# Changing a minibinder against a Vibrio glyoxalase

The surface this binder covers on the Vibrio glyoxalase is mostly loops, with a few strand residues alongside, and it mixes aromatic, polar and charged side chains. The binder is a helical miniprotein of 74 residues.

Target sequence: MLKAINHIQITIPSGAQEDAKAFYCNVLGLSEIKKPTTLEGNGSIWLGLGDVAIHFAIENENYRAFTSAHIAYEVDDLDMYKKTLEDNGFIIKKSIQIPNVKRFEFRDPFGNQIELMERIE

Starting binder: MKNPDELIEKLKKGEMSKEEQTKLFAELRNVKAAHELAEKAAEKFKGKPPSKEELSKVLIEILKKVRKEEEKNQ

Here is the predicted structure of the unmutated complex.
Amino acid sequence: MLKAINHIQITIPSGAQEDAKAFYCNVLGLSEIKKPTTLEGNGSIWLGLGDVAIHFAIENENYRAFTSAHIAYEVDDLDMYKKTLEDNGFIIKKSIQIPNVKRFEFRDPFGNQIELMERIE
Amino acid sequence: MKNPDELIEKLKKGEMSKEEQTKLFAELRNVKAAHELAEKAAEKFKGKPPSKEELSKVLIEILKKVRKEEEKNQ
């Protein structure tokens, strides 16, 4: 039986590592985690959210802006994140409504689609 | 963002790589004057990423709109 999601991988272009850390850590609040020493120098970065790792692999293809594949992050204060993202120059796109959920989507600096959502209890 | 005229000239001269174009496109999706055109282009190319030549043409079109909007705000 499947037990859990161990990690998720998304991509960033070569040379975008510091920009990715600045966005995902300082704006979204992910934490840096250490890569195994056998992977040092391969250009990827690993960030963490609770027990799940998010791997940022280097890929120079342009599909990121032209796909709907995305990660949805659950947050505790969607309105605060909306304001933070708008203050940092991101344009928010309202997603189709789903019962008992507030949510929206936007594009990260590299074109990856991101959804933020909050459960309404 | 950088000067739209400078970026347009780089694109016309072929001096911007496909990856540089992709980054510029992603940035333009978050520029108010560019957003609507960038979203239409993204939808048109969904699942079928553009060639370097196709993306260059789209970027020039979007940047001309940004330039025009900046002139109206002067």

All structures and binding effects here are computed rather than measured, and may be mistaken. Each candidate is made from, and compared with, the baseline: the best design so far. Changes always refer to binder residues.

## E39L/A42D

In helix 3, E39 forms a salt bridge with target K93, and A42 rests on target F66. Is this candidate likely to gain or lose affinity?

Result: It is predicted to lose a great deal, and no reliable bound structure emerges. Breaking the charge pair or putting a carboxylate against an aromatic ring could each be responsible.

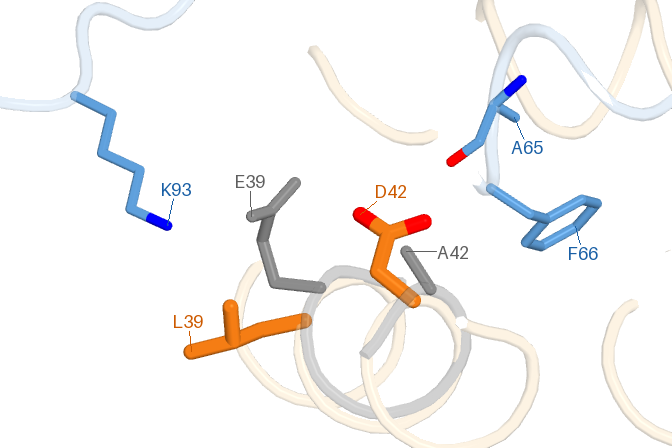
E39L/A42D laid onto the baseline pose, with old side chains gray, new ones orange, and target A65, F66 and K93 blue. Only one of the repeated predictions is pictured each time, with dashes for its possible hydrogen bonds; the discussion ignores those that don't recur across predictions.

## E19Q/K46E

E19 in helix 2 lies against target P13 and N60, while loop residue K46 grazes target F66. Is this pair a good or bad idea for binding?

Result: A bad idea, as predicted binding drops sharply. The binder cannot be placed with confidence, so contacts cannot show which charge change matters.

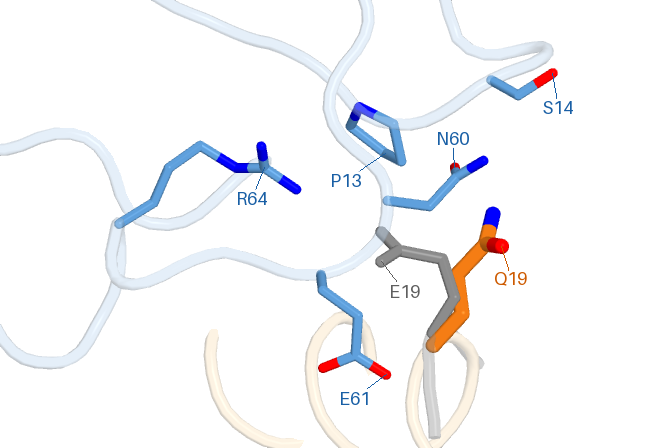
E19Q near target P13, N60 and E61.

## R29Q/H35K

R29 in helix 2 hydrogen-bonds to the backbone of target A65 and presses against target R107, another positive residue. H35 in helix 3 touches target I91. Do these changes improve the binder?

Result: It appears not; modelled binding is far worse and the pose uncertain. The lost arginine contacts or a charged lysine beside the hydrophobic I91 might be the cause.

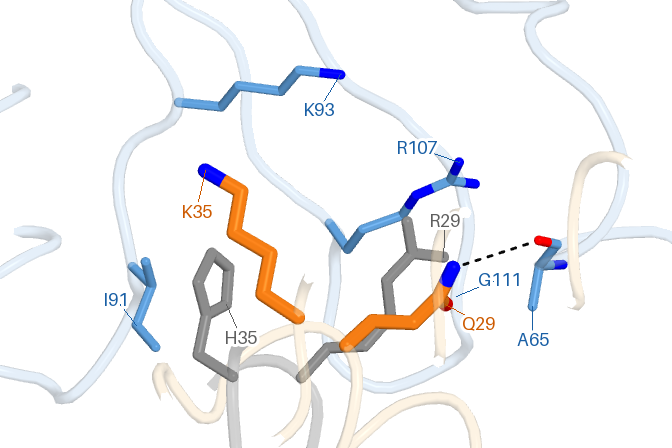
R29Q/H35K with target A65, I91, K93 and R107.

## E19V/F45E

E19 contacts target P13 and N60, and F45 in helix 3 meets target F66. What is the net effect of replacing both?

Result: A large predicted loss. V19 keeps only N60. E45 still reaches F66, but binder P49 leaves that ring and binder P50 loses its backbone hydrogen bond to target N62. An acid may unsettle the nonpolar cluster around F66, though V19 could contribute.

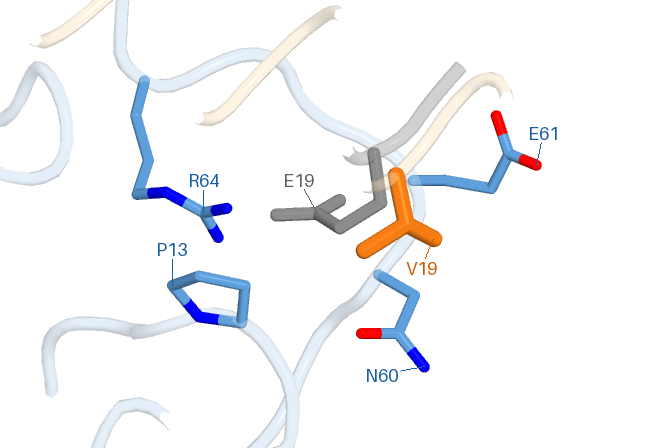
E19V beside target P13 and N60.

## L7K/K18Q

L7 in helix 1 has no consistent target contact, and K18 in helix 2 only brushes target N62. Should affinity rise or fall?

Result: It is predicted to rise, and this candidate becomes the baseline. K7 makes no lasting contact and Q18 just skims target E61 and N62, so the contacts leave the gain unexplained.

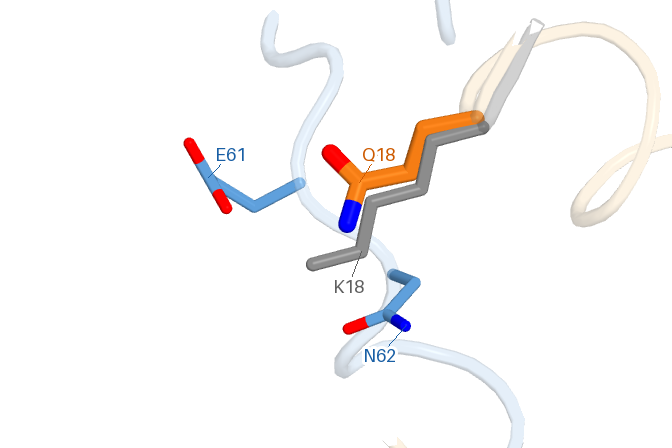
K18Q next to target E61 and N62.

## T22D

T22 in helix 2 sits against target N62. Is aspartate a good or bad idea here?

Result: A good idea; computed affinity rises and T22D joins the baseline. D22 still meets N62, while binder P50 loses its backbone hydrogen bond to that residue. A short acid may suit this polar loop, with target R64 nearby, but no new contact accounts for the gain.

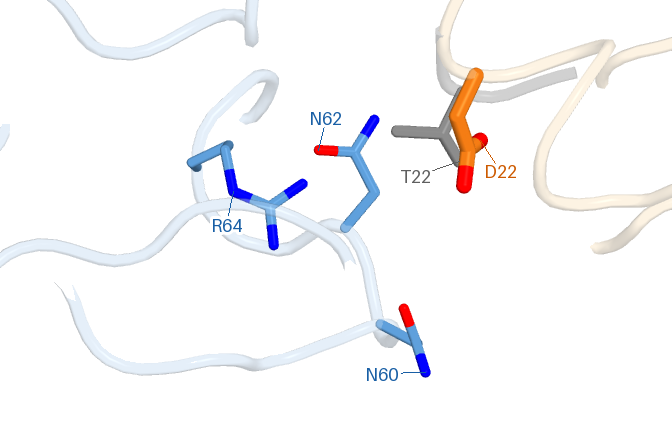
T22D with target N60, N62 and R64.

## R29Q

R29 still bonds to the backbone of target A65 and lies against target R107. Is the binder improved by glutamine alone?

Result: Apparently not; predicted binding is about the same, and the baseline stays. Q29 touches R107 without the A65 bond, and binder E39 gains a salt bridge to R107. Better charge pairing may offset the lost bond. This also casts suspicion on H35K in the earlier pair, although that baseline was different.

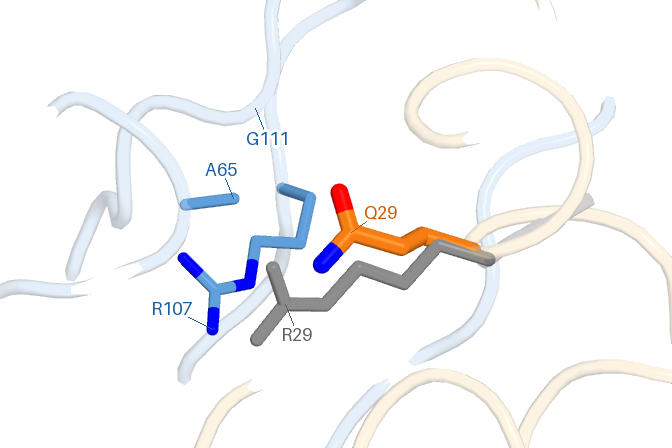
R29Q among target A65, R107 and G111.

## P49Y

Loop residue P49 nestles against target Y63 and F66. What does tyrosine do to binding overall?

Result: It causes a large modelled loss. Y49 keeps both contacts and adds target E61 and N62, so touching more residues is no guarantee of improvement. Proline's compact ring, which restricts the backbone, may hold the loop in a shape that fits.

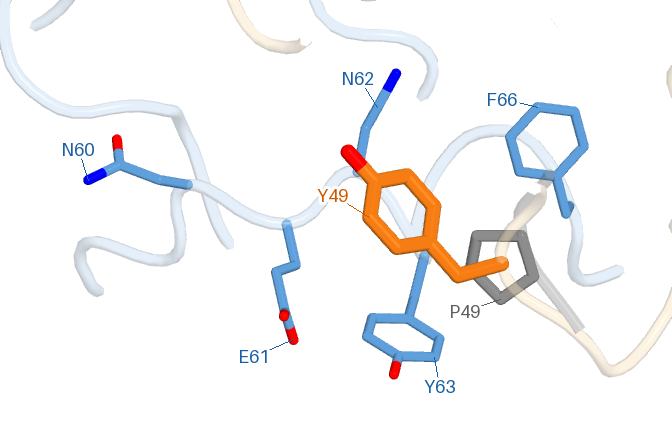
P49Y with target E61, N62, Y63 and F66.

## F25N/A26S

In helix 2, F25 covers target A65 and F66, and A26 meets target F110. Is a gain or a loss of affinity more likely?

Result: A heavy loss is predicted, with no dependable pose. Both changes put polar groups against nonpolar partners, which probably cannot repay the cost of stripping away their water.

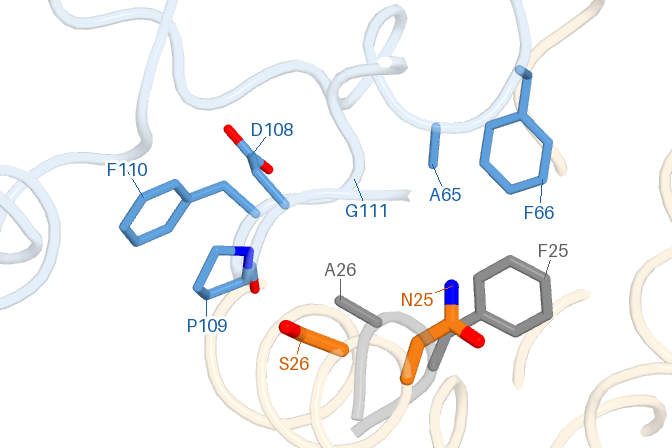
F25N/A26S laid onto the baseline pose, near target A65, F66 and F110.

## P50I

Loop residue P50 leans on target F66. Is isoleucine a good or bad choice?

Result: A bad one; expected binding falls steeply and the binder has no clear placement. Isoleucine is also nonpolar, which suggests that proline's shape or backbone constraint is what counts.

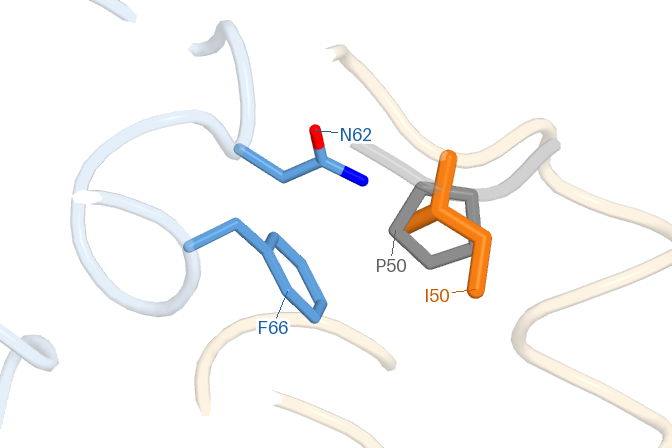
P50I near target N62 and F66.

## D22Y/F45M

D22 contacts target N62, and F45 contacts target F66. Does this candidate make a better binder?

Result: It seems not; predicted binding worsens greatly. Y22 touches F66 instead of N62, M45 stays on F66, and binder P49 loses contact with it. A bulky tyrosine, a flexible methionine or both may disturb the fit around the ring.

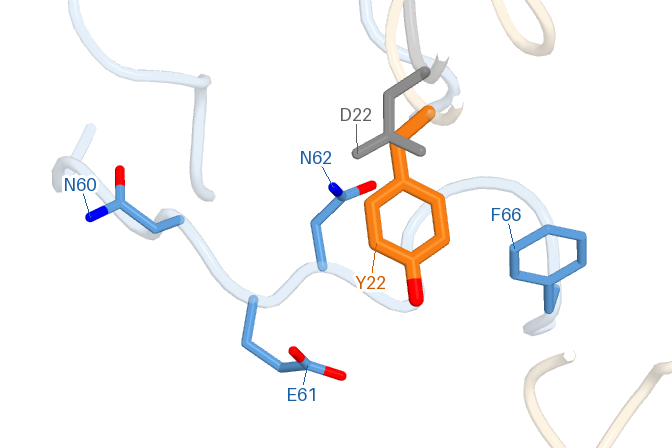
D22Y alongside target N62 and F66.

## A42P/P50Q

A42 and P50 both lie against target F66. What is the net effect of changing them together?

Result: A large loss in computed binding, without a trustworthy pose. Proline tends to disrupt a helix, and glutamine removes a loop proline that already looks hard to replace. Either could suffice.

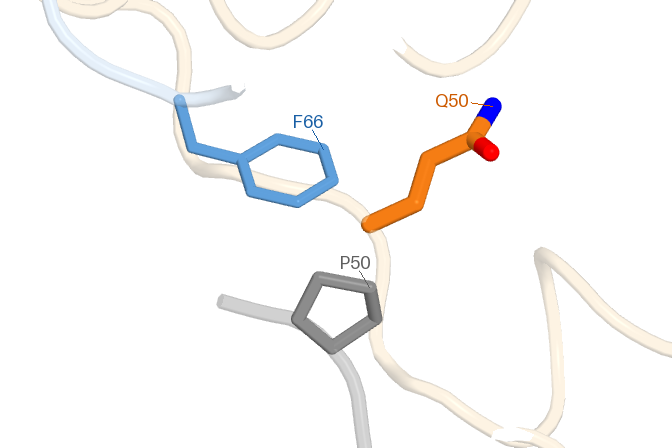
P50Q laid onto the baseline pose beside target F66.

## F25L/P49S

F25 touches target A65 and F66, and P49 touches target Y63 and F66. Are smaller side chains likely to gain or lose affinity?

Result: They are predicted to lose much of it, and the bound arrangement is uncertain. Less coverage of F66 and a looser loop are plausible reasons that this pair cannot separate.

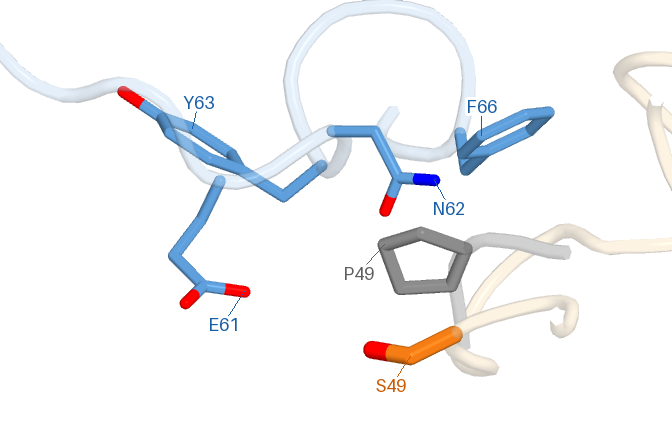
P49S near target Y63 and F66.

## A42M/P49T

A42 offers target F66 just a methyl group, while P49 spans target Y63 and F66. Are these changes a good or bad idea?

Result: A bad idea; modelled binding is far weaker, and no convincing pose appears. Methionine may crowd F66, though every candidate lacking P49 has fared poorly, so its removal might be enough.

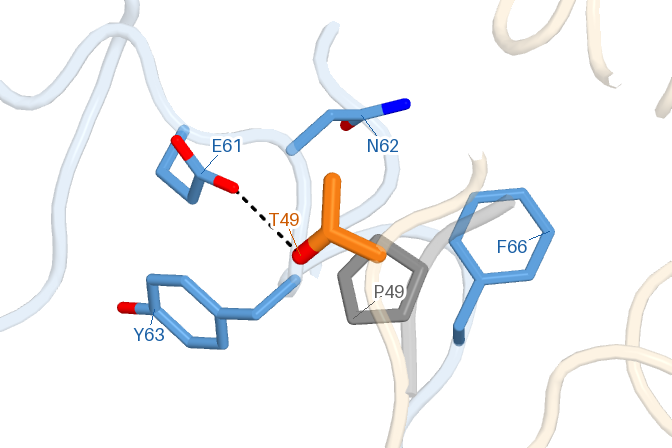
P49T with target N62, Y63 and F66.

## R29Q/V31Y

R29 contacts target A65 and R107, and loop residue V31 scarcely reaches target I91. Does this pair improve the binder?

Result: It appears not; predicted binding holds about level, and neither change is kept. Q29 again retains only R107, and binder E39 switches its salt bridge from target K93 to R107. Y31 only grazes I91, which may be why its larger ring adds nothing evident.

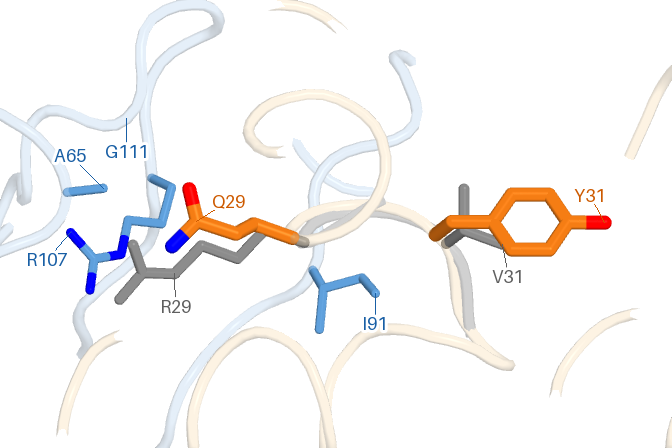
R29Q/V31Y with target A65, I91 and R107.

## E19D/N30Q

E19 has no persistent target contact in this baseline. N30 in helix 2 rests on target F90 and hydrogen-bonds to the backbones of target I91 and R107. What is the overall effect on binding?

Result: Essentially none is predicted, so the baseline stands. Q30 makes the same contacts, D19 remains disengaged, and binder F25 loses touch with target A65. The amide group seems to serve at either length.

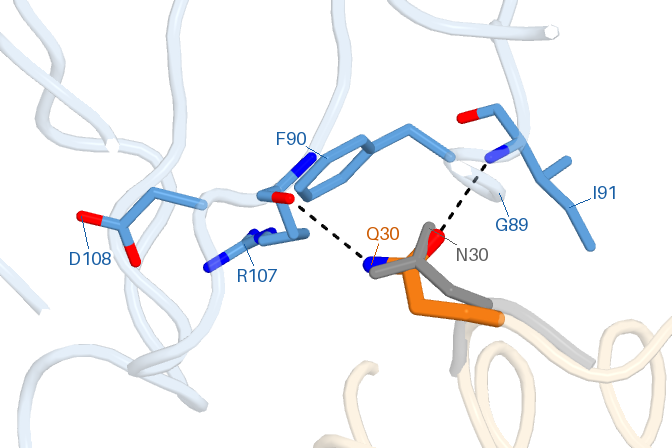
N30Q against target F90, I91 and R107.

## F25R/H35R

F25 lies on target A65 and F66, and H35 on target I91. Would two arginines raise or lower affinity?

Result: They are expected to lower it greatly, and no pose is well supported. Both bring charge to hydrophobic contacts, and repulsion from target K93 or R107 may add to the cost.

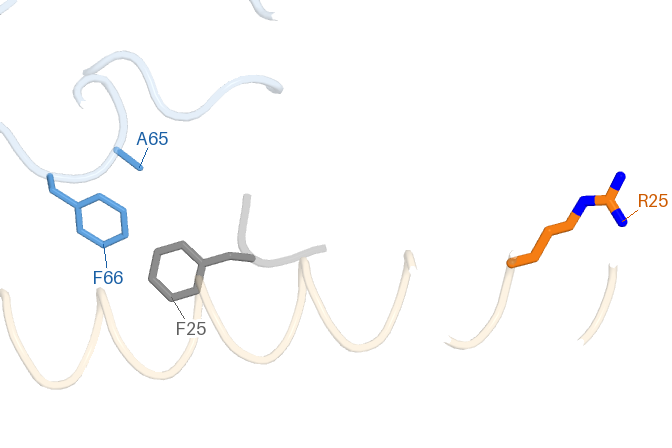
F25R laid onto the baseline pose, with target A65 and F66.

## Q18K/R29F

Q18, which reverts here to lysine, now has no regular target contact. R29 bonds to the backbone of target A65 while sitting close to the like-charged target R107. Is this pair a good or bad idea?

Result: A good idea; predicted affinity rises, and both changes are kept. F29 lies against target A65, R107 and G111, while K18 lightly touches target E61. Binder E39 gains packing against target K93 and a salt bridge to R107. Phenylalanine plausibly removes the repulsion while filling the site better than glutamine does, but its effect is not isolated from Q18K.

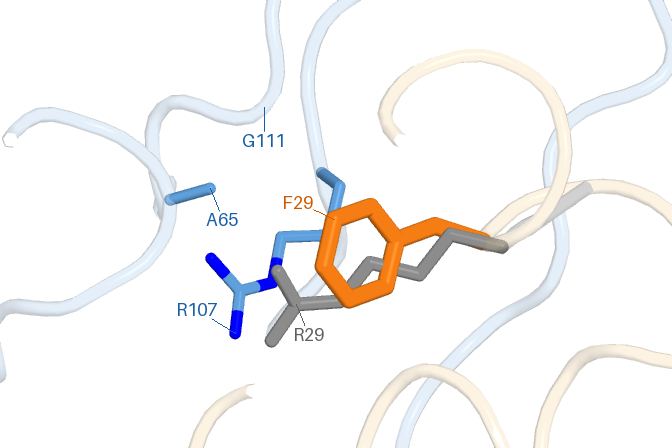
R29F among target A65, R107 and G111.

## L7K/T22D/R29F and what the target wants

The best design carries L7K/T22D/R29F, with position 18 back at lysine. It is predicted to bind far better than the starting binder, and its interface is modelled with confidence.

Final binder: MKNPDEKIEKLKKGEMSKEEQDKLFAELFNVKAAHELAEKAAEKFKGKPPSKEELSKVLIEILKKVRKEEEKNQ

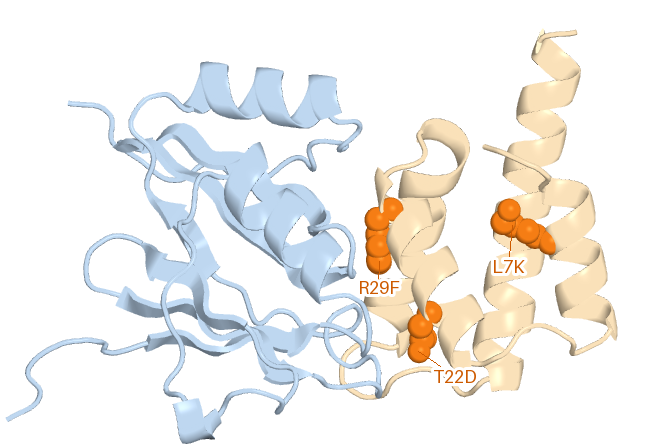
The final complex, with the target pale blue, the binder pale orange, and side chains that differ from the start as orange spheres.

The predictions favor a close, nonpolar fit around target F66, supplied by binder F25, F45, P49 and P50, with a backbone hydrogen bond from binder G47. The evidence is clearest for the two prolines, since replacing either alone is costly. Support for the two phenylalanines, and for alanine at binder positions 26 and 42, comes only from paired changes.

Near target R107 and K93, the predictions favor an uncharged aromatic residue at binder position 29, in a design where E39 pairs with both positive charges. An amide at binder position 30 bonds to the target backbone, binder H35 covers target I91, and aspartate is preferred over threonine at binder position 22, beside target N62.

The same predictions argue against polar or charged groups facing target F66 and F110, lysine or arginine at binder position 35, and trading a loop proline for a larger side chain, even one that reaches more of the target.